An arginine stands out on the helical face of this target, a phosphopantetheine-binding protein from Actinomyces israelii, with acidic and hydrophobic side chains around it. The binder is a nanobody of 112 residues. All structures and binding effects here are computed and would need confirming by experiment.

Target sequence: MKEAEVSELRAHAQKRFDLVGRVTEMLIDGLDLPDDPARVDPDQPLFGRGLELDSLDTLEIVSLIDEEYSVTLEDTPAAFGSINKIVDQLCDRRS

Starting nanobody: EVQLVESGGGLVQAGGSLRLSCVASGIFAGPVVMAWYRQPPGNERDWVATIGVRTTDYADSVKGRFTVSRDNAKNTLYLQMNSLEPEDTATYYCWDKFSDIWGQGTLVTVSS

A model of the two together, with the target as the first chain:
Amino acid sequence: MKEAEVSELRAHAQKRFDLVGRVTEMLIDGLDLPDDPARVDPDQPLFGRGLELDSLDTLEIVSLIDEEYSVTLEDTPAAFGSINKIVDQLCDRRS
Amino acid sequence: EVQLVESGGGLVQAGGSLRLSCVASGIFAGPVVMAWYRQPPGNERDWVATIGVRTTDYADSVKGRFTVSRDNAKNTLYLQMNSLEPEDTATYYCWDKFSDIWGQGTLVTVSS
């Protein structure tokens, strides 16, 4: 693998890692959740037995994301399954 | 990688005011939870103020005199310090909770 390709892969991975972590922290702090952001699995479900969010929390998540990233999340299962699903949408909208 | 750079420190007379700034760079997403700490000469680093998504919190010794705020568009954290006392003399550091990165500090000296 060329040095330039390795460097680009590292930059993309770092950007994603940072975005996942900060979105996690934003949801925990902004929704006043008891979870430790460092211990949240980004593939863990947001609703039900995961972070135990409910449908009203969706409105707050949309508000937090719009305020910070100027992105309007789609209100679909694809958008709200997990932290990684939210981040996928942010990366698609910004890439 | 995250880098934090503090500025705004200096010499000020007791009763005066200063505003400190902390610029965050190398962040792909905006900072979420950040704090100010200070280290008086010859002492340990003490917590001063924290800012989160919804909340601000202050050490008792600075409540009513210090205000933490931020400008997310500039990735900048501020500390407005009013009614300064000689006991506020310290090197002031900003801290980003997610990355656990500290700035290099800015020195504030309050003369009597």
């Amino acid at each position: 693998m060329k040095e330039a390709e390795v460097s680009e892969l590292r930059a993309h991975a770092q950007k994603r890692f940072d975005l996942v972590g900060r979105v996690t922290e934003m949801l925990i702090d902004g929704l006043d959740l008891p979870d430790d952001p460092a211990r949240v699995d980004p593939d863990q479900p947001l609703f039900g037995r995961g972070l135990e969010l409910d449908s009203l929390d969706t409105l707050e998540i949309v508000s937090l994301i719009d305020e910070e990233y100027s992105v309007t999340l789609e209100d679909t299962p694809a958008a709200f399954g997990s932290i990684n699903k939210i981040v996928d949408q942010l990366c698609d909208r910004r890439s | 990688e995250v880098q934090l750079v503090e500025s705004g420190g200096g010499l000020v007379q007791a009763g005066g005011s200063l505003r400190l700034s902390c610029v965050a760079s190398g962040i792909f997403a905006g900072p979420v939870v950040m704090a100010w700490y200070r280290q008086p000469p010859g002492n340990e680093r003490d917590w001063v103020a924290t800012i989160g998504v919804r909340t601000t919190d202050y050490a008792d010794s600075v409540k009513g005199r210090f205000t933490v705020s931020r400008d997310n568009a500039k990735n900048t954290l501020y500390l407005q310090m009013n009614s300064l006392e000689p006991e506020d003399t310290a090197t002031y550091y900003c801290w980003d909770k997610f990355s656990d990165i500290w700035g290099q500090g800015t020195l504030v000296t309050v003369s009597s």

Numbering runs sequentially along each chain, without an antibody scheme. In the starting model, the target's Arg22 lies between the binder's CDR1 and CDR3 loops, while CDR2 reaches the target's Met26, Asp29, Gly30 and Glu60.

Each mutant is made from the reference, the best design so far, and replaces it only by ranking higher. Otherwise its mutations are dropped.

## Positions 96 and 97

Would the binder bind better or worse after D96Q/K97R?

Far worse, the model predicts. In CDR3, Asp96 forms a salt bridge with the target's Arg22, and Lys97 just grazes the target's Glu25. The mutant has no reliable placement on the target. Glutamine lacks the charge for that bridge, a plausible cause, though Arg97 may share the blame.

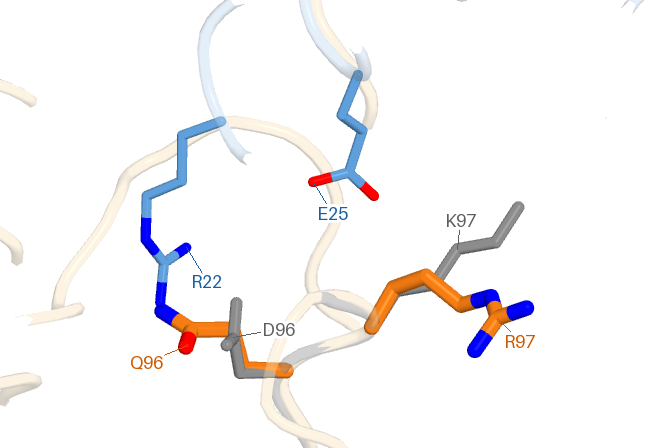
D96Q/K97R laid onto the reference pose near the target's Arg22 and Glu25, with old side chains gray, new ones orange and target residues blue. Dashes in these pictures mark polar contacts in a single prediction; the description keeps to bonds found in a majority of the models.

## Positions 28, 29 and 98

Does F28G/A29G/F98W favour or disfavour binding?

It is predicted to disfavour binding. In CDR1, Phe28 rests on the target's Lys15, Ala29 meets its Leu19, Arg22 and Tyr69, and both backbones hydrogen-bond to its Asp18. Phe98 in CDR3 covers the target's Phe17, Asp18, Gly21 and Arg22. Tryptophan may be too large there, but the mutant's pose is uncertain and no mutation can be singled out.

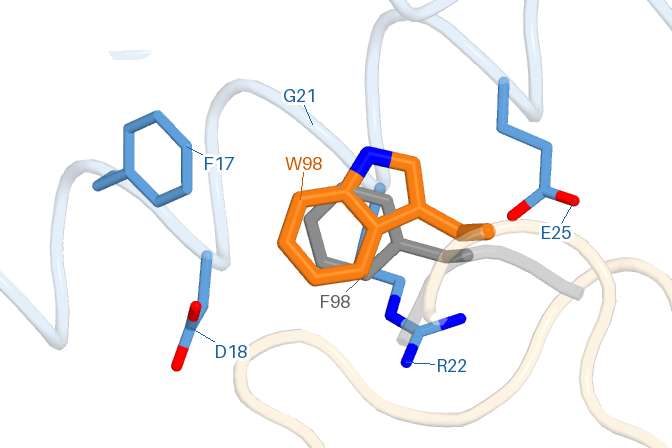
F98W beside the target's Phe17, Asp18, Gly21, Arg22 and Glu25.

## Positions 29, 32 and 98

Is A29K/V32W/F98W positive, negative or null for affinity?

Strongly negative, by prediction. All three side chains grow, including Val32 in CDR1, which sits against the target's Arg22, Glu25 and Met26. Lys29 also puts a positive charge where alanine touches that arginine. No dependable complex emerges, so crowding and repulsion are only possible explanations.

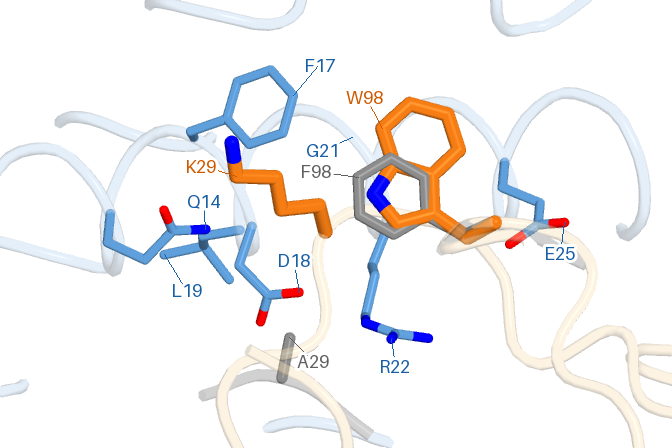
A29K and F98W laid onto the reference pose around the target's Asp18, Leu19 and Arg22.

## Position 31

Would P31A leave the binder binding better or worse?

Much worse, according to the model. Pro31 in CDR1 only brushes the target's Arg22, yet the mutant cannot be placed with confidence. So slight a contact does not explain the loss. Proline restricts the backbone, and may hold the loop in the shape its neighbours need.

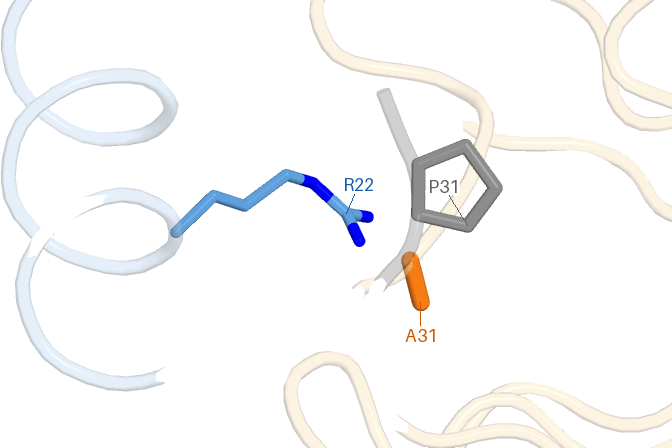
P31A laid onto the reference pose next to the target's Arg22.

## Positions 29, 52 and 98

What does A29G/G52H/F98T do for binding?

It favours binding in the prediction, and this mutant becomes the reference. Gly29 gives up alanine's packing but keeps the backbone hydrogen bond to the target's Asp18 and adds one to its Tyr69. In CDR2, Gly52 hardly reaches the target's Asp29, whereas His52 lies against it and hydrogen-bonds to it. Thr98 trades phenylalanine's broad contact for a hydrogen bond to the target's Glu25, while still touching Arg22.

Nearby, the binder's Gly30 gains a backbone bond to that arginine, and Lys97 settles against the glutamate. Polar groups facing acidic residues plausibly help, but the credit belongs to the set.

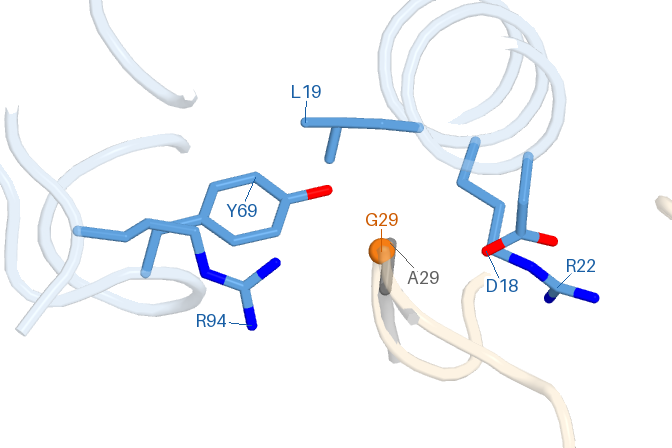
A29G among the target's Asp18, Leu19, Arg22, Tyr69 and Arg94.

## Position 30

How does G30H rate for affinity?

Positive, the calculation suggests, so His30 is carried forward. This CDR1 position exchanges its backbone bond to the target's Arg22 for contacts with another helix. The histidine hydrogen-bonds to the backbone of the target's Glu68 and leans on Tyr69, which now bonds to the binder's backbone at position 30 instead of 29. A ring able both to pack and to hydrogen-bond seems well suited here.

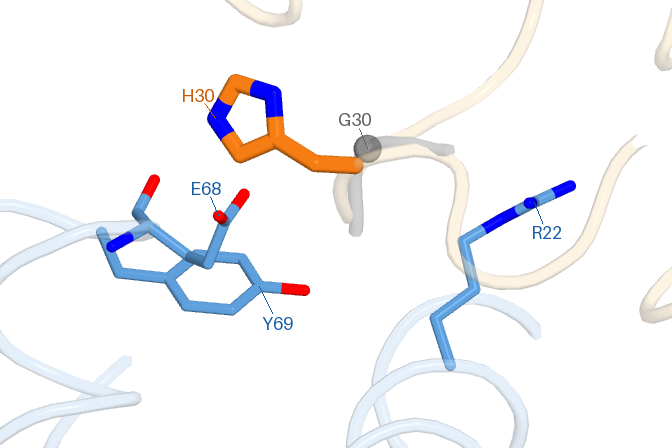
G30H with the target's Arg22, Glu68 and Tyr69.

## Positions 32, 33 and 98

Is binding better or worse after V32F/V33R/T98F?

It is expected to be far worse. Val32 and Val33 fit along the target helix, the latter against Glu25 and Asp29, and both replacements are much larger. Restoring Phe98 also removes the hydroxyl that bonds to the target's Glu25. The model finds no convincing pose, perhaps because the valines leave little spare room.

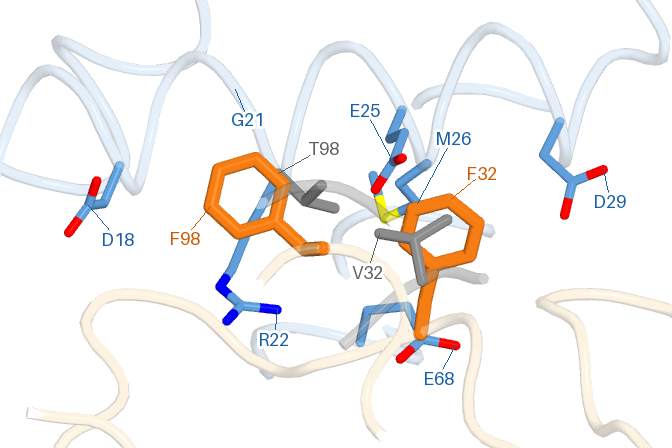
V32F and T98F near the target's Gly21, Arg22, Glu25 and Met26.

## Positions 29, 97 and 98

Is binding favoured or disfavoured by G29T/K97R/T98K?

Heavily disfavoured, as modelled, with no trustworthy pose. Thr29 adds a branched side chain where the backbone approaches the target's Asp18. Arg97 and Lys98 might seem good partners for the target's Glu25, but Thr98 also touches its Arg22, which could repel a lysine. These effects cannot be separated.

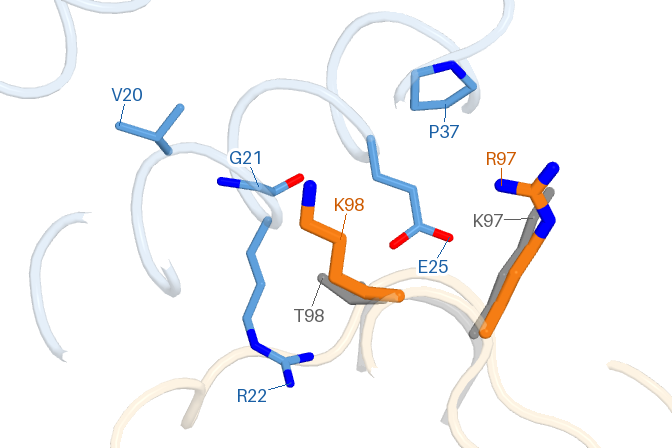
T98K and K97R laid onto the reference pose near the target's Gly21, Arg22 and Glu25.

## Positions 33 and 99

Does V33T/S99V count as positive, negative or null?

Clearly negative, with a large predicted loss. Threonine resembles valine in shape, yet Thr33 leaves the target's Asp29 and scarcely meets Glu25. In CDR3, Ser99 only skims the target's Arg22, while Val99 presses on its Asp18, and Thr98 adds packing against Glu25.

Meanwhile, the binder's Phe28 and Gly29 lose their backbone bonds to Asp18, and Phe28 its packing there. Val99 may displace CDR1 from this aspartate, though neither mutation is tested alone.

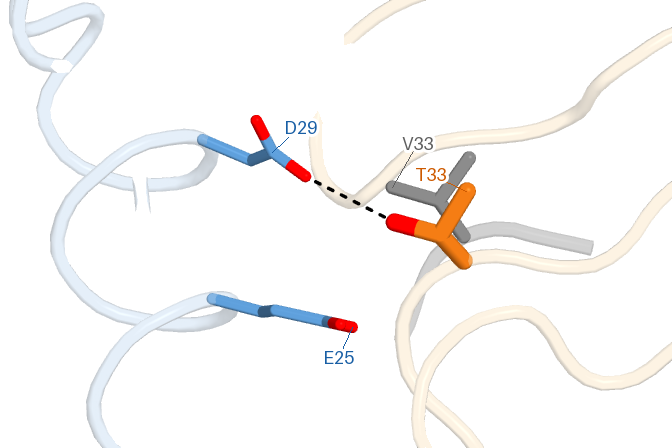
V33T facing the target's Glu25 and Asp29.

## Position 27

Would the binder do better or worse with I27D?

Far worse, in the computed ranking. Ile27 in CDR1 lies against the target's Arg22. Aspartate might be expected to pair with it, but Asp27 makes only a faint contact with the target's Lys15. The binder's backbone also loses its bonds to the target's Asp18 and Tyr69. A hydrophobic side chain here probably helps seat the whole loop.

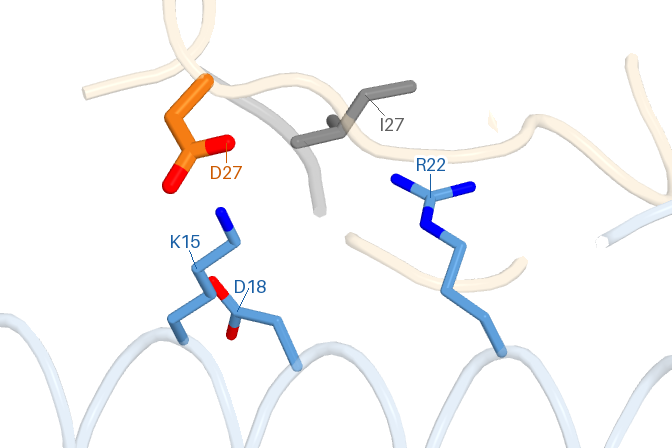
I27D near the target's Lys15, Asp18 and Arg22.

## Positions 27, 30 and 32

Does I27Y/H30K/V32M help or hinder binding?

It is predicted to hinder binding severely, and the mutant's position on the target is unresolved. Tyrosine and methionine need more room than the isoleucine and valine beside the target's Arg22. Lysine removes the ring that engages the target's Glu68 and Tyr69. Any of these could unsettle CDR1.

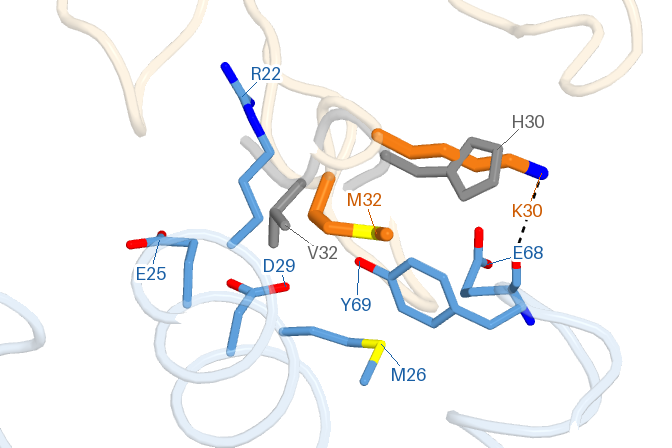
V32M and H30K near the target's Arg22, Met26, Glu68 and Tyr69.

## Position 96

For affinity, is D96N positive, negative or null?

Sharply negative, the model indicates. Asparagine keeps nearly the shape of Asp96 but cannot form its salt bridge with the target's Arg22, and no credible pose remains. This isolated change points to the charge itself, in agreement with the earlier mutant carrying Gln96.

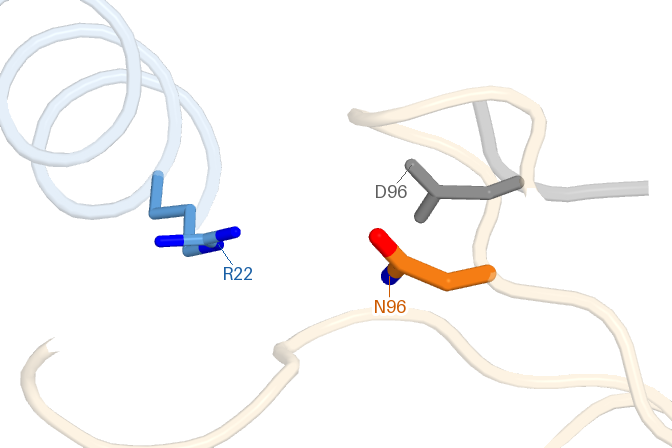
D96N beside the target's Arg22.

## Positions 27, 28 and 98

Would binding be better or worse after I27V/F28L/T98S?

Much worse, by the model's estimate. Val27 still touches the target's Arg22. Leu28 keeps contact with the target's Lys15 and reaches Leu19, but loses both packing and the backbone bond at Asp18. Ser98 stays against Arg22 without threonine's bond to Glu25.

The binder's Gly29 and His30 also lose backbone bonds to the target's Asp18 and Tyr69. A new salt bridge from the binder's Arg54 to the target's Glu67 apparently cannot compensate.

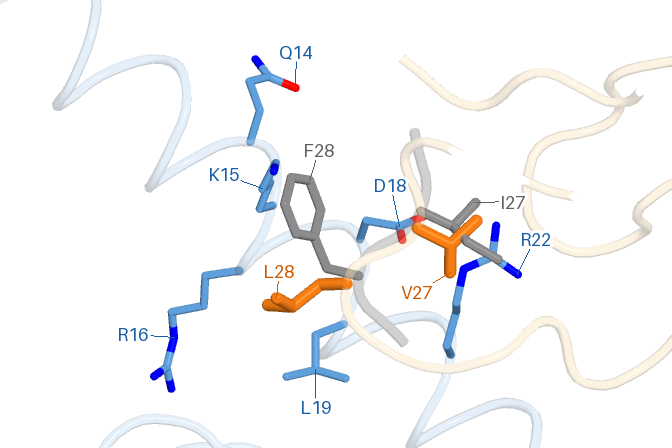
F28L and I27V near the target's Lys15, Asp18, Leu19 and Arg22.

## Position 33

Does V33R work for or against binding?

Strongly against, in the prediction. Val33 rests on the target's Glu25 and Asp29, so a positive charge looks attractive, yet the mutant yields no reliable complex. The position probably needs a compact hydrophobic side chain more than a complementary charge, which also fits the contact lost by Thr33.

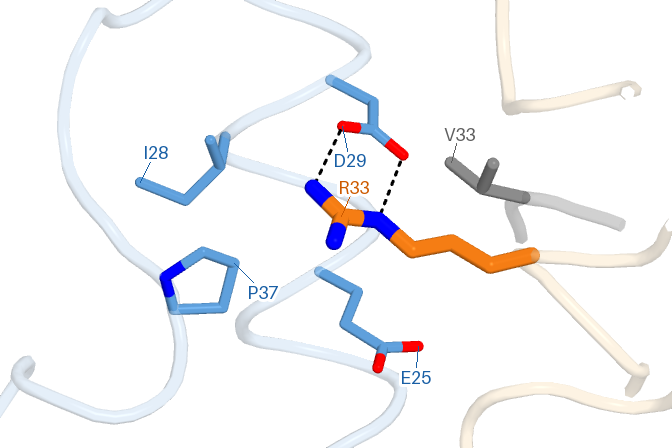
V33R beside the target's Glu25, Ile28 and Asp29.

## Positions 29, 97 and 98

Where does G29N/K97S/T98L fall: positive, negative or null?

Well into the negative, as computed. Ser97 is probably too short to match lysine's contact with the target's Glu25, and Leu98 has no hydroxyl to bond to it. Asn29 adds bulk beside the target's Asp18. With the pose in doubt, the cause remains open.

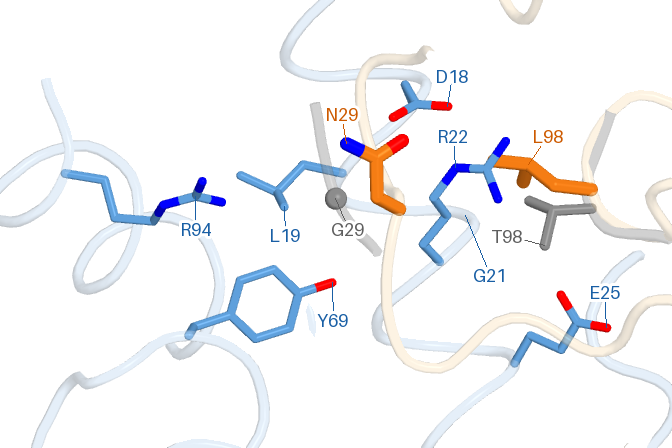
T98L and G29N laid onto the reference pose near the target's Asp18, Arg22, Glu25 and Tyr69.

## Positions 27 and 28

Would the binder bind better or worse after I27L/F28G?

Better, the model predicts, and this mutant becomes the reference. Leu27 keeps the hydrophobic contact with the target's Arg22 and adds a backbone hydrogen bond to its Lys15. Gly28 sheds phenylalanine's packing on the target's Lys15 and Asp18 but retains the backbone bond to the aspartate.

Glycine may let the loop settle closer, though the gain belongs to the pair. Since Gly28 and Gly29 now coexist successfully, Trp98 becomes a suspect in their earlier failure, albeit in a different background.

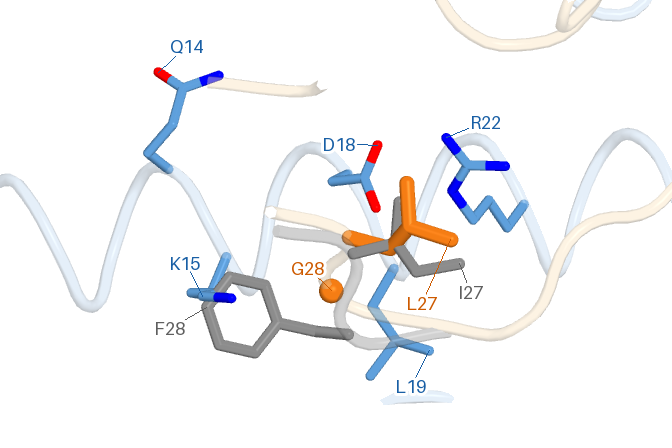
F28G and I27L among the target's Lys15, Asp18, Leu19 and Arg22.

## The overall design

The best design carries I27L/F28G/A29G/G30H/G52H/F98T. It ranks far above the start, and its interface is predicted with confidence.

Final nanobody: EVQLVESGGGLVQAGGSLRLSCVASGLGGHPVVMAWYRQPPGNERDWVATIHVRTTDYADSVKGRFTVSRDNAKNTLYLQMNSLEPEDTATYYCWDKTSDIWGQGTLVTVSS

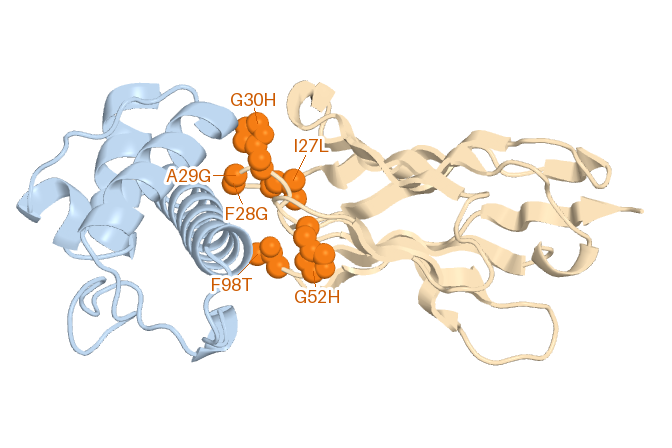
The final complex, with the target pale blue, the binder pale orange and side chains that differ from the start as orange spheres.

What does this target want from a binder? The predictions favour surrounding its Arg22 with a negative charge at binder position 96 and aliphatic side chains, Leu27 and Val32. They favour glycines at 28 and 29, whose backbone bonds to the target's Asp18, with Pro31 probably shaping the loop. His30 supplies a polar ring for the target's Glu68 and Tyr69, and the framework's Asn72 also hydrogen-bonds to that glutamate.

Around the target's Glu25 and Asp29, the favoured design combines packing from Val33 and Lys97 with hydrogen bonds from Thr98 and His52. The binder's Val53 covers the target's Met26, Asp29 and Gly30, and Arg54 pairs with its Glu60, though neither binder position is varied.

The predictions argue most directly against neutralizing Asp96, replacing Pro31 with alanine, or putting aspartate at 27 or arginine at 33. Larger side chains at 29 and 32 also fare badly, but only in combination with other mutations. A nearby opposite charge is not enough to justify a mutation, and mutants that lose the CDR1 backbone bonds to the target's Asp18 are predicted to bind far worse.